# Nanobody substitutions at a helical surface of a maize kinase

A surface that mixes nonpolar side chains with charged ones poses a chemical problem: a binder must cover the former without depriving the latter of water or a polar partner. Here that surface belongs to the [RNA-polymerase]-subunit kinase of Zea mays, and the binder is a 123-residue nanobody. Every reported effect, like every structure, comes from computation rather than measurement.

Target sequence: MSSNLYLVFEYMEHDLAGLAATPGLKFSEPQVKCYMQQLLSGLDHCHNRGVLHRDIKGANLLLDNNGILKIADFGLATFFNPKQKQHLTSRVVTLWYRPPELLLGATNYGAAVDLWSVDCILAELLSGKPIMPGRTEVEQLHKFFKLCSSPSEEF

Starting nanobody: QVQLVESGGGLVQAGGSLRLSCAASGATSLLNAMTWFRQAPGKEREFVAAVNLENGKLTYLPSVKGRFTISRDNAKNTVYLQMSSLKPEDTAVYYCGGLVYGVSRSRLFFLYWGQGTQVTVSS

Predicted complex (target, then binder):
Amino acid sequence: MSSNLYLVFEYMEHDLAGLAATPGLKFSEPQVKCYMQQLLSGLDHCHNRGVLHRDIKGANLLLDNNGILKIADFGLATFFNPKQKQHLTSRVVTLWYRPPELLLGATNYGAAVDLWSVDCILAELLSGKPIMPGRTEVEQLHKFFKLCSSPSEEF
Amino acid sequence: QVQLVESGGGLVQAGGSLRLSCAASGATSLLNAMTWFRQAPGKEREFVAAVNLENGKLTYLPSVKGRFTISRDNAKNTVYLQMSSLKPEDTAVYYCGGLVYGVSRSRLFFLYWGQGTQVTVSS
């Protein structure tokens, strides 16, 4: 018997960040809605099983040619229990998609951290550019607070 | 509701020091962080410093790091901003802020503001 080992990798044609950056490509409103519904459904599945992803961004959202979206890269994922005080690291989530509680060093957090990243992705898909492209944690906080100084409905 | 009242502003010479206070009242147990902002004439409001009320982590604007120190007194629900080595460019109205966020699936953030206290640094 051969001792050779071959690894078979699942291939997804695209990721959402790469596809969104394609010159001339624009997502229709129905496409954006479809992608967001799949993303939220996948996250709901994770969160109901006590799993936080903690790195939701376009590069970790894989798409096939049939419009099926899958969440990838669970390397920062962790378990959480929303009914108990947690002691989790705040140094997670890619900066542009990181919620203010993590920027301020929270160690007791939950599913809202993934949902914040989803909101950032939705805004990015609709506008064509990142909503808060900070270069440092303090700059990211500044961009968040600048957004909050708009009319109260935008909170 | 949370109410925030700043005090301690005034006129000071360059190189001098000043301590600002922010007293929080009302539903203060909801607060997750307290912050300082400033707004110079004709400029947008700028983040200065924050303290995480859960674990005491401090965050500073780079241009004030080493000169300003944020601290708190939990017994009085009060946060301080000790300012030293003041420069004319530190002249602004300084605002205290209070941030509320939860561990639930809610994505609601509430930012409460004080009325501000004037700091003027003369050359």
């Amino acid at each position: 018997m051969s001792s050779n080992l071959y690894l078979v990798f699942e291939y997804m044609e695209h990721d959402l960040a790469g596809l969104a950056a394609t010159p001339g490509l624009k997502f229709s409103e129905p496409q954006v809605k479809c992608y967001m519904q799949q993303l939220l459904s996948g996250l709901d599945h994770c969160h109901n099983r006590g799993v936080l992803h903690r790195d939701i961004k376009g590069a970790n959202l894989l798409l096939d040619n049939n419009g099926i979206l899958k969440i990838a890269d669970f390397g920062l994922a962790t378990f959480f229990n929303p009914k108990q005080k947690q002691h989790l690291t705040s140094r997670v989530v890619t900066l542009w998609y990181r919620p203010p509680e993590l920027l301020l060093g929270a160690t007791n957090y939950g599913a809202a951290v993934d949902l914040w990243s989803v909101d950032c992705i939705l805004a990015e898909l609709l506008s064509g550019k990142p909503i808060m492209p900070g270069r440092t944690e303090v700059e990211q906080l500044h961009k968040f607070f600048k957004l909050c100084s708009s009319p109260s409905e935008e909170f | 509701q949370v109410q925030l009242v700043e005090s301690g502003g005034g006129l000071v010479q360059a190189g001098g020091s000043l301590r600002l206070s922010c007293a929080a009242s009302g539903a203060t147990s909801l607060l997750n962080a307290m912050t300082w902002f400033r707004q110079a004439p004709g400029k947008e409001r700028e983040f200065v410093a924050a303290v995480n009320l859960e674990n005491g982590k401090l965050t500073y604007l780079p241009s004030v790091k080493g000169r300003f120190t944020i601290s708190r007194d939990n017994a009085k629900n009060t946060v301080y901003l000790q300012m030293s080595s003041l420069k004319p460019e530190d002249t602004a109205v300084y605002y205290c802020g209070g941030l509320v966020y939860g561990v639930s699936r809610s994505r609601l953030f509430f930012l409460y503001w004080g009325q501000g206290t004037q700091v003027t640094v003369s050359s």

Numbering is sequential along each chain and follows no antibody scheme. Each round modifies the reference, the best design so far, and is compared with it. Substitutions are always in the nanobody.

## CDR2 and the loop around target Gly105

Round 1 combines N55Q and T59W in CDR2 with S104Y in CDR3. Asn55 hydrogen-bonds to the backbone of target Gly105, Thr59 grazes target Leu103, Leu104, Val138 and Leu141, and Ser104 grazes target Ala112. Predicted affinity falls sharply, and no reliable binding mode emerges. All three replacements are larger, so crowding is plausible, but none can be singled out.

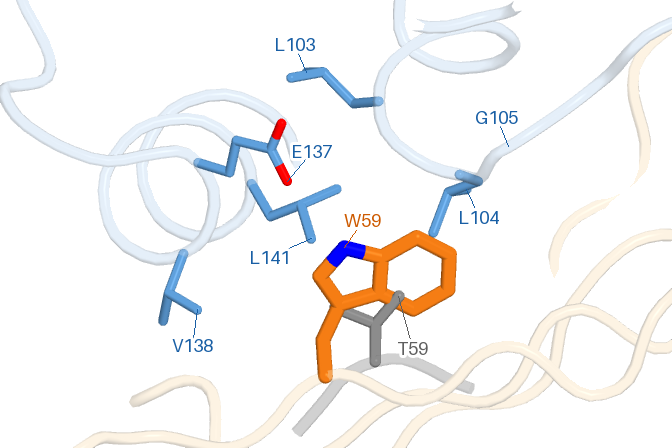
T59W near target Leu103, Leu104, Val138 and Leu141, with the old side chain gray, the new one orange and target residues blue. Throughout, dashed lines are the polar contacts of just the one model drawn; the discussion ignores those that don't recur across predictions.

Round 2 tests K57R in CDR2, where Lys57 rests on target Gly105, close to the like charge of target Arg91. Predicted affinity is essentially unchanged. Arg57 keeps the Gly105 contact, as might be expected of another long, basic side chain, and the starting design remains the reference.

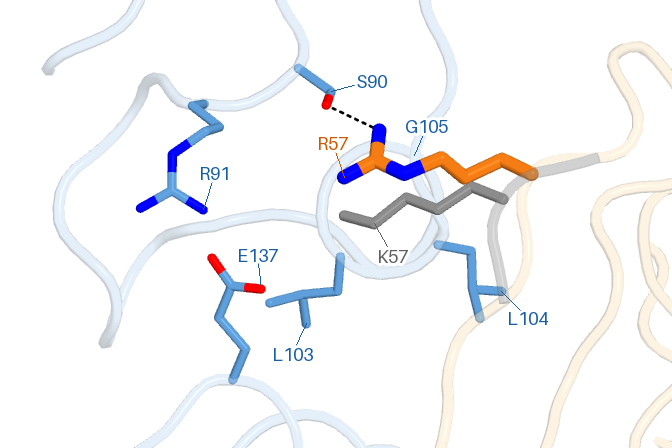
K57R beside target Arg91, Leu104 and Gly105.

## CDR3 across the nonpolar patch

Round 3 introduces Y101E, F109W and L111F in CDR3. Tyr101 lies against target Glu101 and Ala106, Phe109 against target Pro100, Glu101, Trp116 and Phe144, and Leu111 against target Phe145. The modelled interface deteriorates. The nanobody shifts: its Glu101 hydrogen-bonds to target Asn108 and Phe111 retains target Phe145, but Trp109 touches only target Glu101 and Ala106. Lost nonpolar packing may be the cost, although the substitutions cannot be separated.

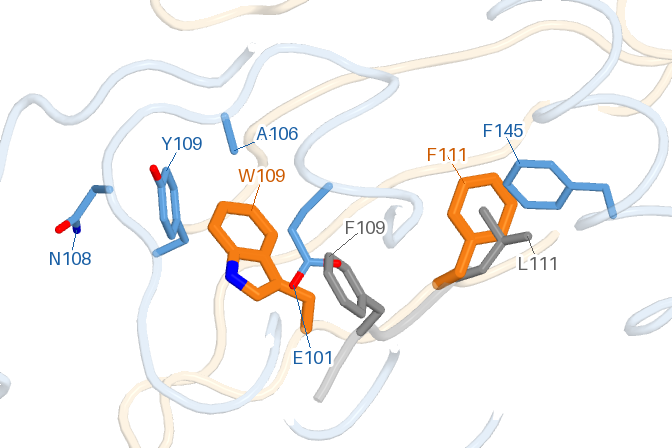
F109W and L111F near target Glu101, Ala106 and Phe145, with the old binder laid onto the new pose.

In round 4, L111P replaces the leucine that contacts target Phe145. This variant is predicted to bind worse. Pro111 only brushes target Phe155, the binder moves, and Arg107 in CDR3 loses its salt bridge to target Asp119. Proline probably lacks the reach to cover Phe145 and may also distort the loop.

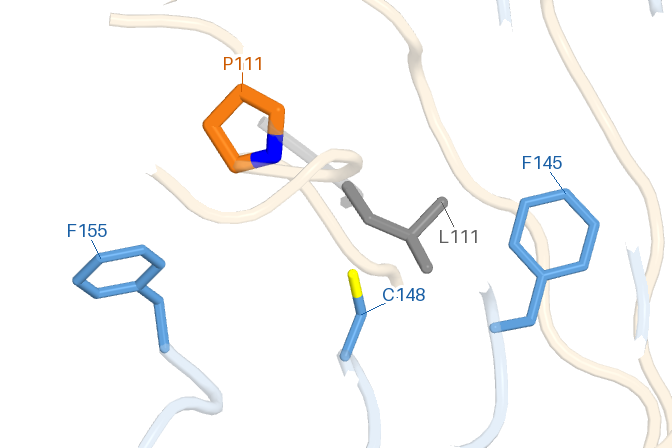
L111P with target Phe145, Cys148 and Phe155.

Round 5 makes L99N at the start of CDR3, where leucine sits against target Phe144. The substitution is predicted to impair binding. Asn99 contacts target Leu104 instead, and despite some new contacts elsewhere, Phe109 loses target Glu101 and Trp116. A polar amide seems poorly suited to these hydrophobic surroundings.

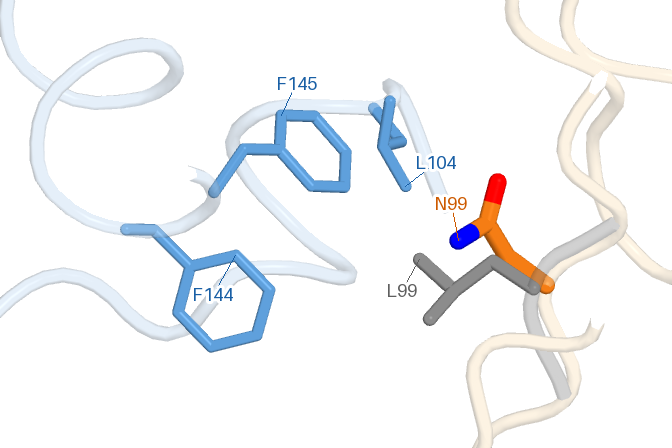
L99N among target Leu104, Phe144 and Phe145.

Round 6 joins E54L in CDR2 to Y101V and R107E in CDR3. Glu54 lightly touches target Lys85 and residues 106 to 108, Tyr101 covers target Glu101 and Ala106, and Arg107 lies on target Leu115 while pairing with target Asp119. The design is predicted to bind far worse, with no dependable placement on the target. Removing a ring and putting an acid near Asp119 could both contribute, but neither is tested alone. The starting design is still the reference.

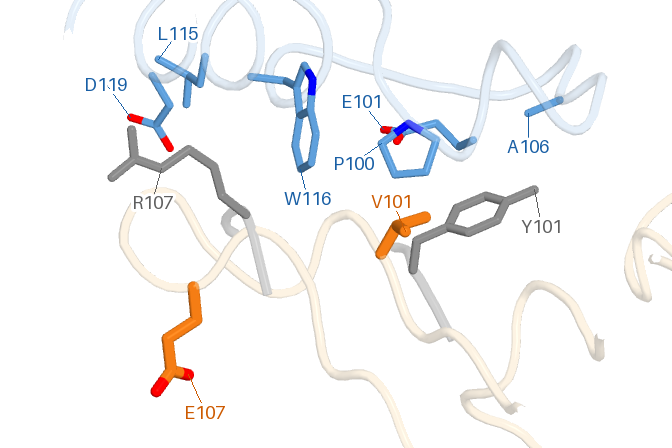
Y101V and R107E near target Glu101, Ala106, Leu115 and Asp119.

## CDR3 around target Glu101 and Ala112

Round 7 applies G102P to a CDR3 glycine that has no persistent target contact. Predicted affinity rises. Pro102 meets target Ala112, and nearby Arg105 gains a salt bridge to target Asp44 and a hydrogen bond to target Asn48. Proline probably adds a small nonpolar surface while restraining the loop in a useful shape. This design becomes the reference.

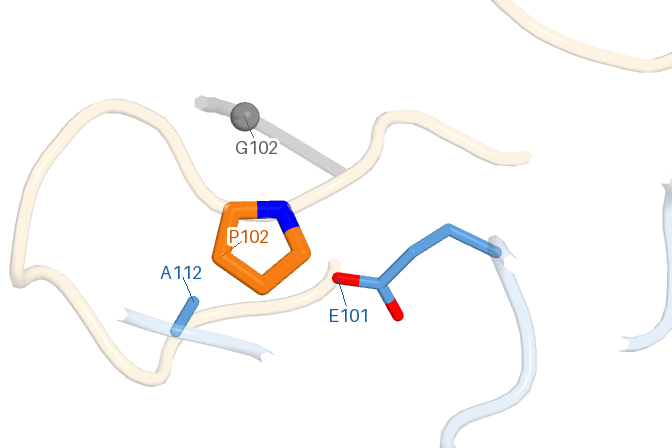
G102P beside target Glu101 and Ala112.

In round 8, F109Y adds a hydroxyl to the ring lying among target Pro100, Glu101, Trp116 and Phe144. The modelled interface improves, and the substitution is carried forward. Tyr109 keeps all four contacts and hydrogen-bonds to target Glu101, apparently giving that acid a partner at no cost to the packing.

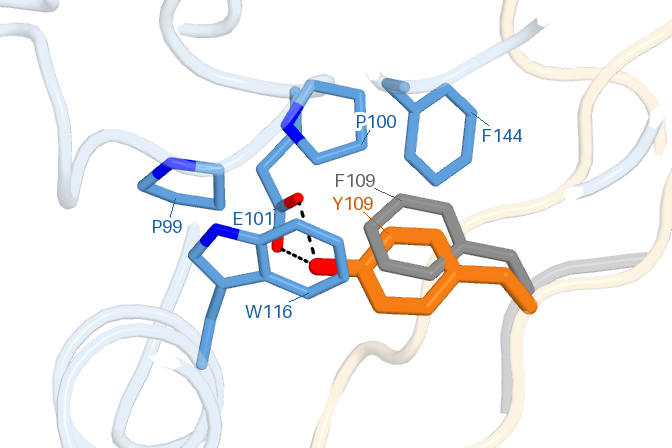
F109Y among target Pro100, Glu101, Trp116 and Phe144.

Round 9 tests Y101W, exchanging the ring that covers target Glu101 and Ala106. The change is predicted to improve binding and enters the reference. Trp101 preserves both contacts and also reaches target Leu104, so the broader indole probably buries more nonpolar surface.

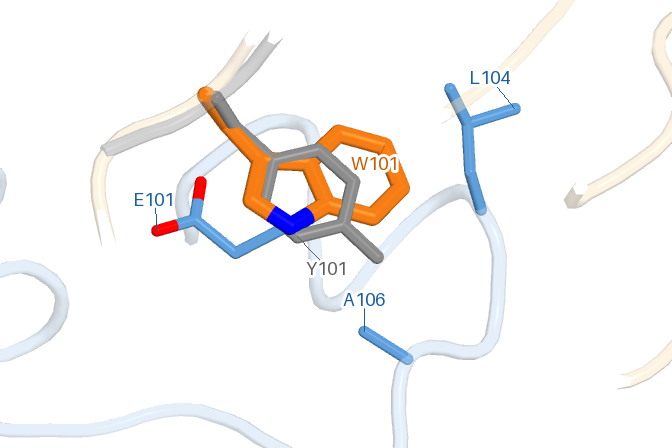
Y101W with target Glu101, Leu104 and Ala106.

Round 10 groups L99M, S104L and F110I in CDR3. Leu99 contacts target Phe144, Ser104 forms a backbone-to-backbone hydrogen bond with target Ala112, and Phe110 has no lasting partner. Predicted affinity stays about level, so the set is not adopted. Met99 spreads over target Pro100, Leu104, Phe144 and Phe145, Leu104 of the nanobody trades the hydrogen bond for contact with target Pro82, and Ile110 remains unengaged. Gains and losses may cancel.

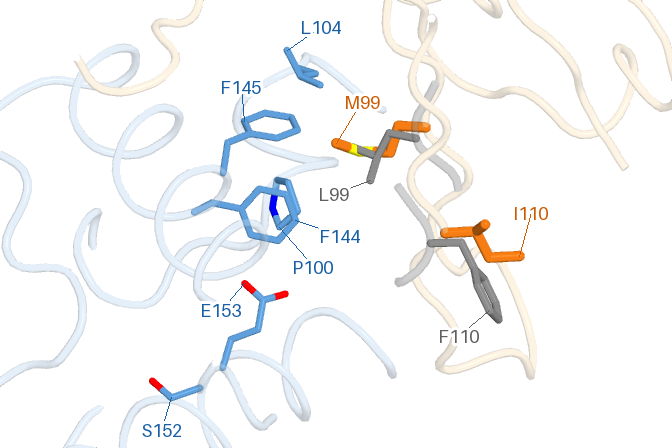
L99M and F110I, with target Pro100, Leu104, Phe144, Phe145 and Glu153.

## CDR3 near target Asp119 and Glu154

Round 11 makes R107I, removing the arginine that contacts target Leu115 and forms a salt bridge with target Asp119. The modelled interface is about as good as before. Ile107 touches both residues without a charge, which suggests that the ion pair adds little or that packing replaces it.

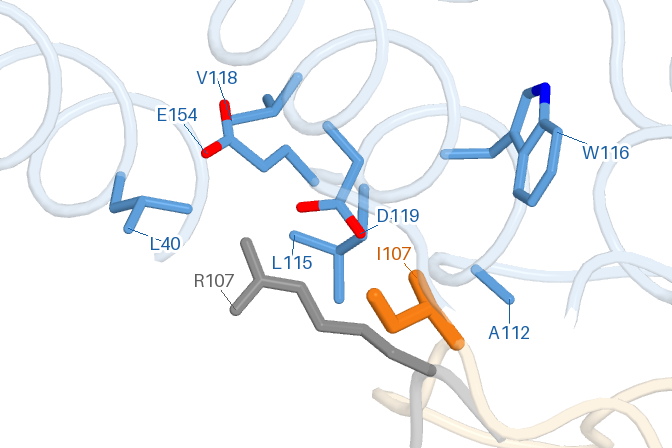
R107I near target Leu115 and Asp119.

Round 12 tests L108R at a CDR3 leucine resting on target Glu154. Predicted binding hardly changes. Arg108 finds no stable contact despite the nearby acid. It may stay in solvent, and the original contact appears dispensable.

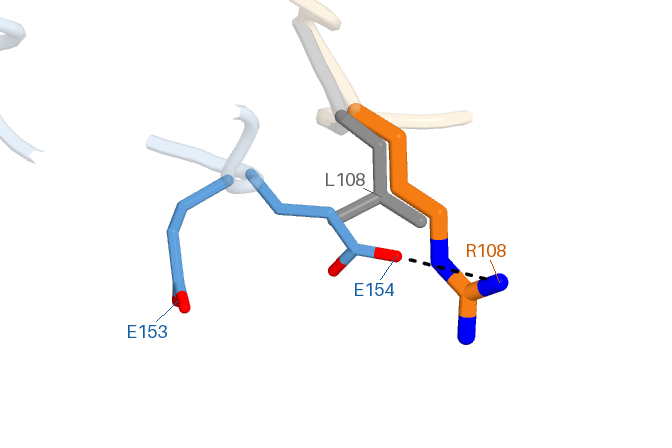
L108R near target Glu153 and Glu154.

Round 13 combines E54D, S104R and L108G. In the present reference, Glu54 pairs with target Lys85 and hydrogen-bonds to target Asn108, Ser104 bonds to the backbone of target Ala112, and Leu108 touches target Glu154. Predicted affinity holds roughly steady. Asp54 and Gly108 make no regular contacts, Arg104 merely skims target Pro82, and Arg107 loses its salt bridge, while Leu99 gains target Pro100. The contacts do not readily explain why so many losses cost so little.

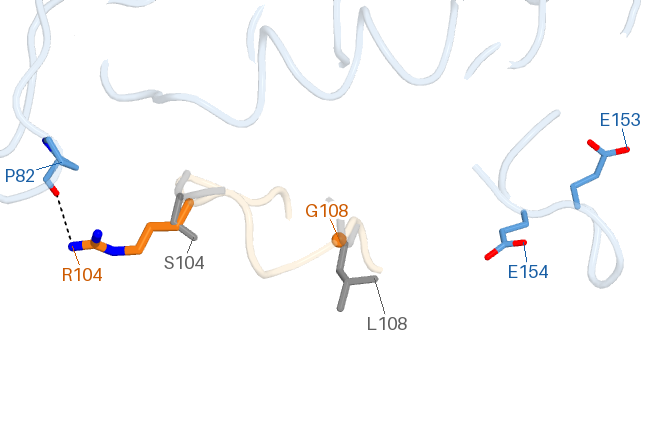
S104R and L108G, with target Pro82, Glu153 and Glu154.

In round 14, R107N puts a short amide in place of the arginine spanning target Leu115 and Asp119. No appreciable change in binding is predicted. Asn107 only grazes target Ala112 and Leu115, implying that neither the salt bridge nor the packing here is essential. The round 9 design remains the reference.

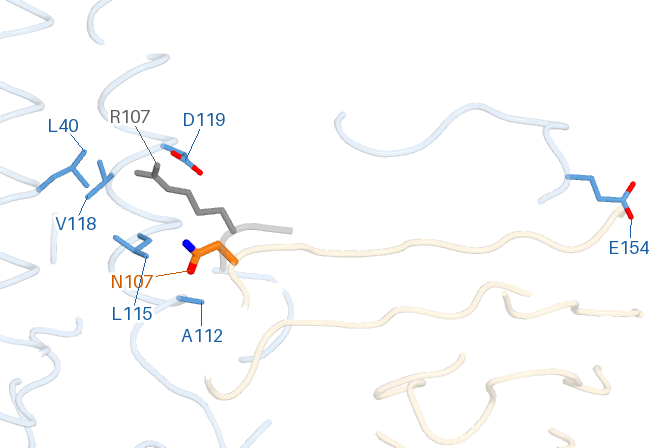
R107N near target Ala112, Leu115 and Asp119.

## CDR3 over target Pro100, Phe144 and Phe145

Round 15 brings together K57R, S104E and L111I. Lys57 now lightly touches target Leu104 and Gly105, Ser104 has its backbone bond to target Ala112, and Leu111 contacts target Phe145 and Cys148. The design is predicted to bind better and becomes the reference. Ile111 adds target Phe144 to those contacts, Leu99 gains target Pro100, Glu104 keeps the backbone bond, and Arg57 sits near target Arg91. Closer hydrophobic packing is a plausible cause, but the gain belongs to the three substitutions jointly.

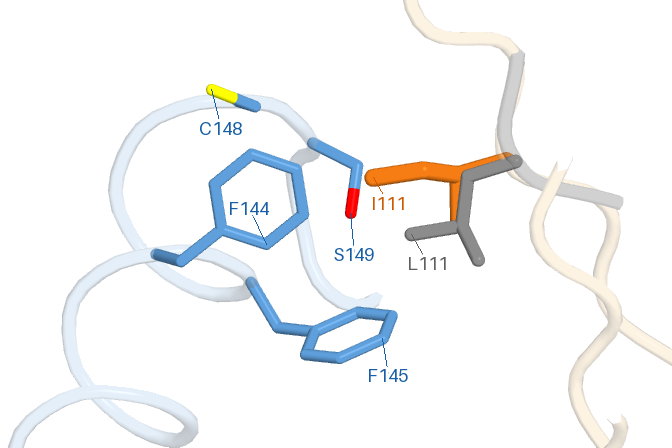
L111I with target Phe144, Phe145 and Cys148.

Round 16 combines N52K in CDR2 with L99W and Y109F. Asn52 hydrogen-bonds to the backbone of target Leu104, Leu99 contacts target Pro100, Phe144 and Phe145, and Tyr109 fills its aromatic site while bonding to target Glu101. The modelled interface deteriorates severely, leaving no credible pose. Phe109 supported a defined complex in earlier designs, so the long lysine or bulky tryptophan is more suspect, though neither is isolated.

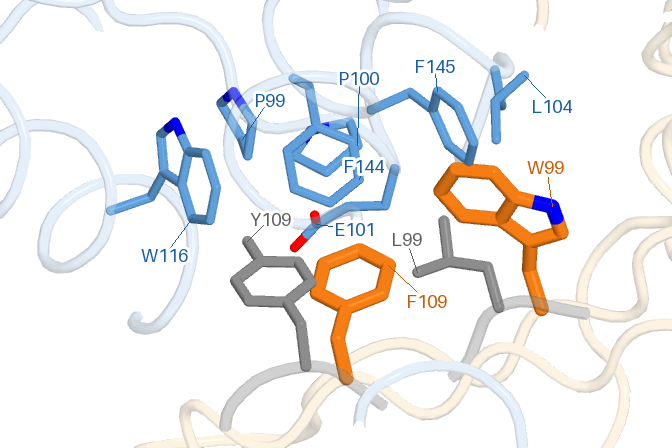
Y109F and L99W among target Pro100, Glu101, Trp116, Phe144 and Phe145.

Round 17 applies Y109I alone, replacing the ring that contacts target Pro100, Trp116 and Phe144 and hydrogen-bonds to target Glu101. Predicted affinity falls, and the reference is kept. Ile109 retains the three nonpolar partners but loses Glu101 entirely, and Leu99 no longer touches target Pro100. Hydrophobicity alone seems insufficient without tyrosine's reach and hydroxyl.

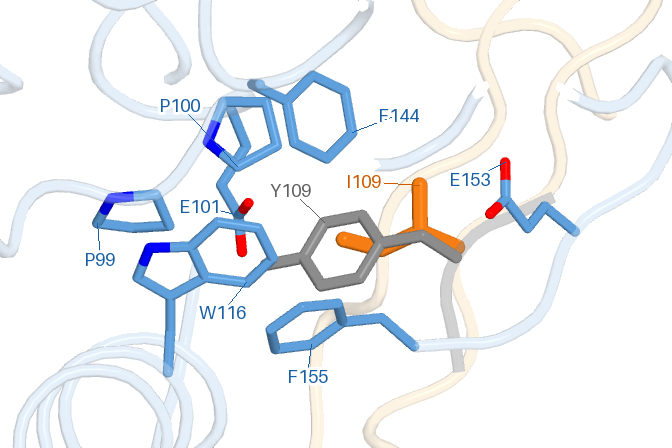
Y109I among target Pro100, Glu101, Trp116 and Phe144.

## The interface as a whole

The best design is that of round 15, which carries K57R, Y101W, G102P, S104E, F109Y and L111I. It is predicted to bind far better than the starting nanobody, with a confidently modelled interface.

Final nanobody: QVQLVESGGGLVQAGGSLRLSCAASGATSLLNAMTWFRQAPGKEREFVAAVNLENGRLTYLPSVKGRFTISRDNAKNTVYLQMSSLKPEDTAVYYCGGLVWPVERSRLYFIYWGQGTQVTVSS

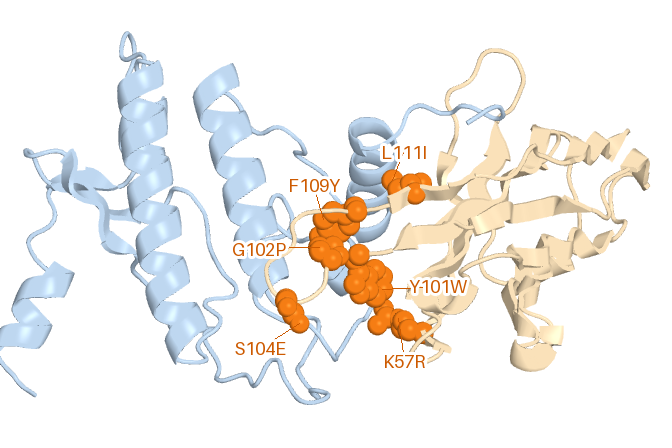
The final complex, with the target pale blue, the binder pale orange and side chains that differ from the start as orange spheres.

The predictions favor a CDR3 that covers target Pro100, Leu104, Trp116, Phe144 and Phe145 while offering target Glu101 a hydrogen bond. On the nanobody, this means tyrosine at 109, tryptophan at 101, proline at 102, and medium-sized aliphatic side chains at 99 and 111. Supporting contacts, not tested individually, come from Asn52 and Asn55 on the target backbone, Arg105 at target Asp44 and Asn48, and framework Phe37 and Phe47 on target Phe145, Val138 and Leu141.

Nanobody positions 57, 107 and 108 tolerate the single substitutions tried, and the salt bridge to target Asp119 appears optional. The predictions argue against asparagine at 99, proline at 111 and isoleucine at 109. Enlarging several interface side chains at once, or reversing the charge at 107, also warrants caution, although that evidence comes only from combined substitutions.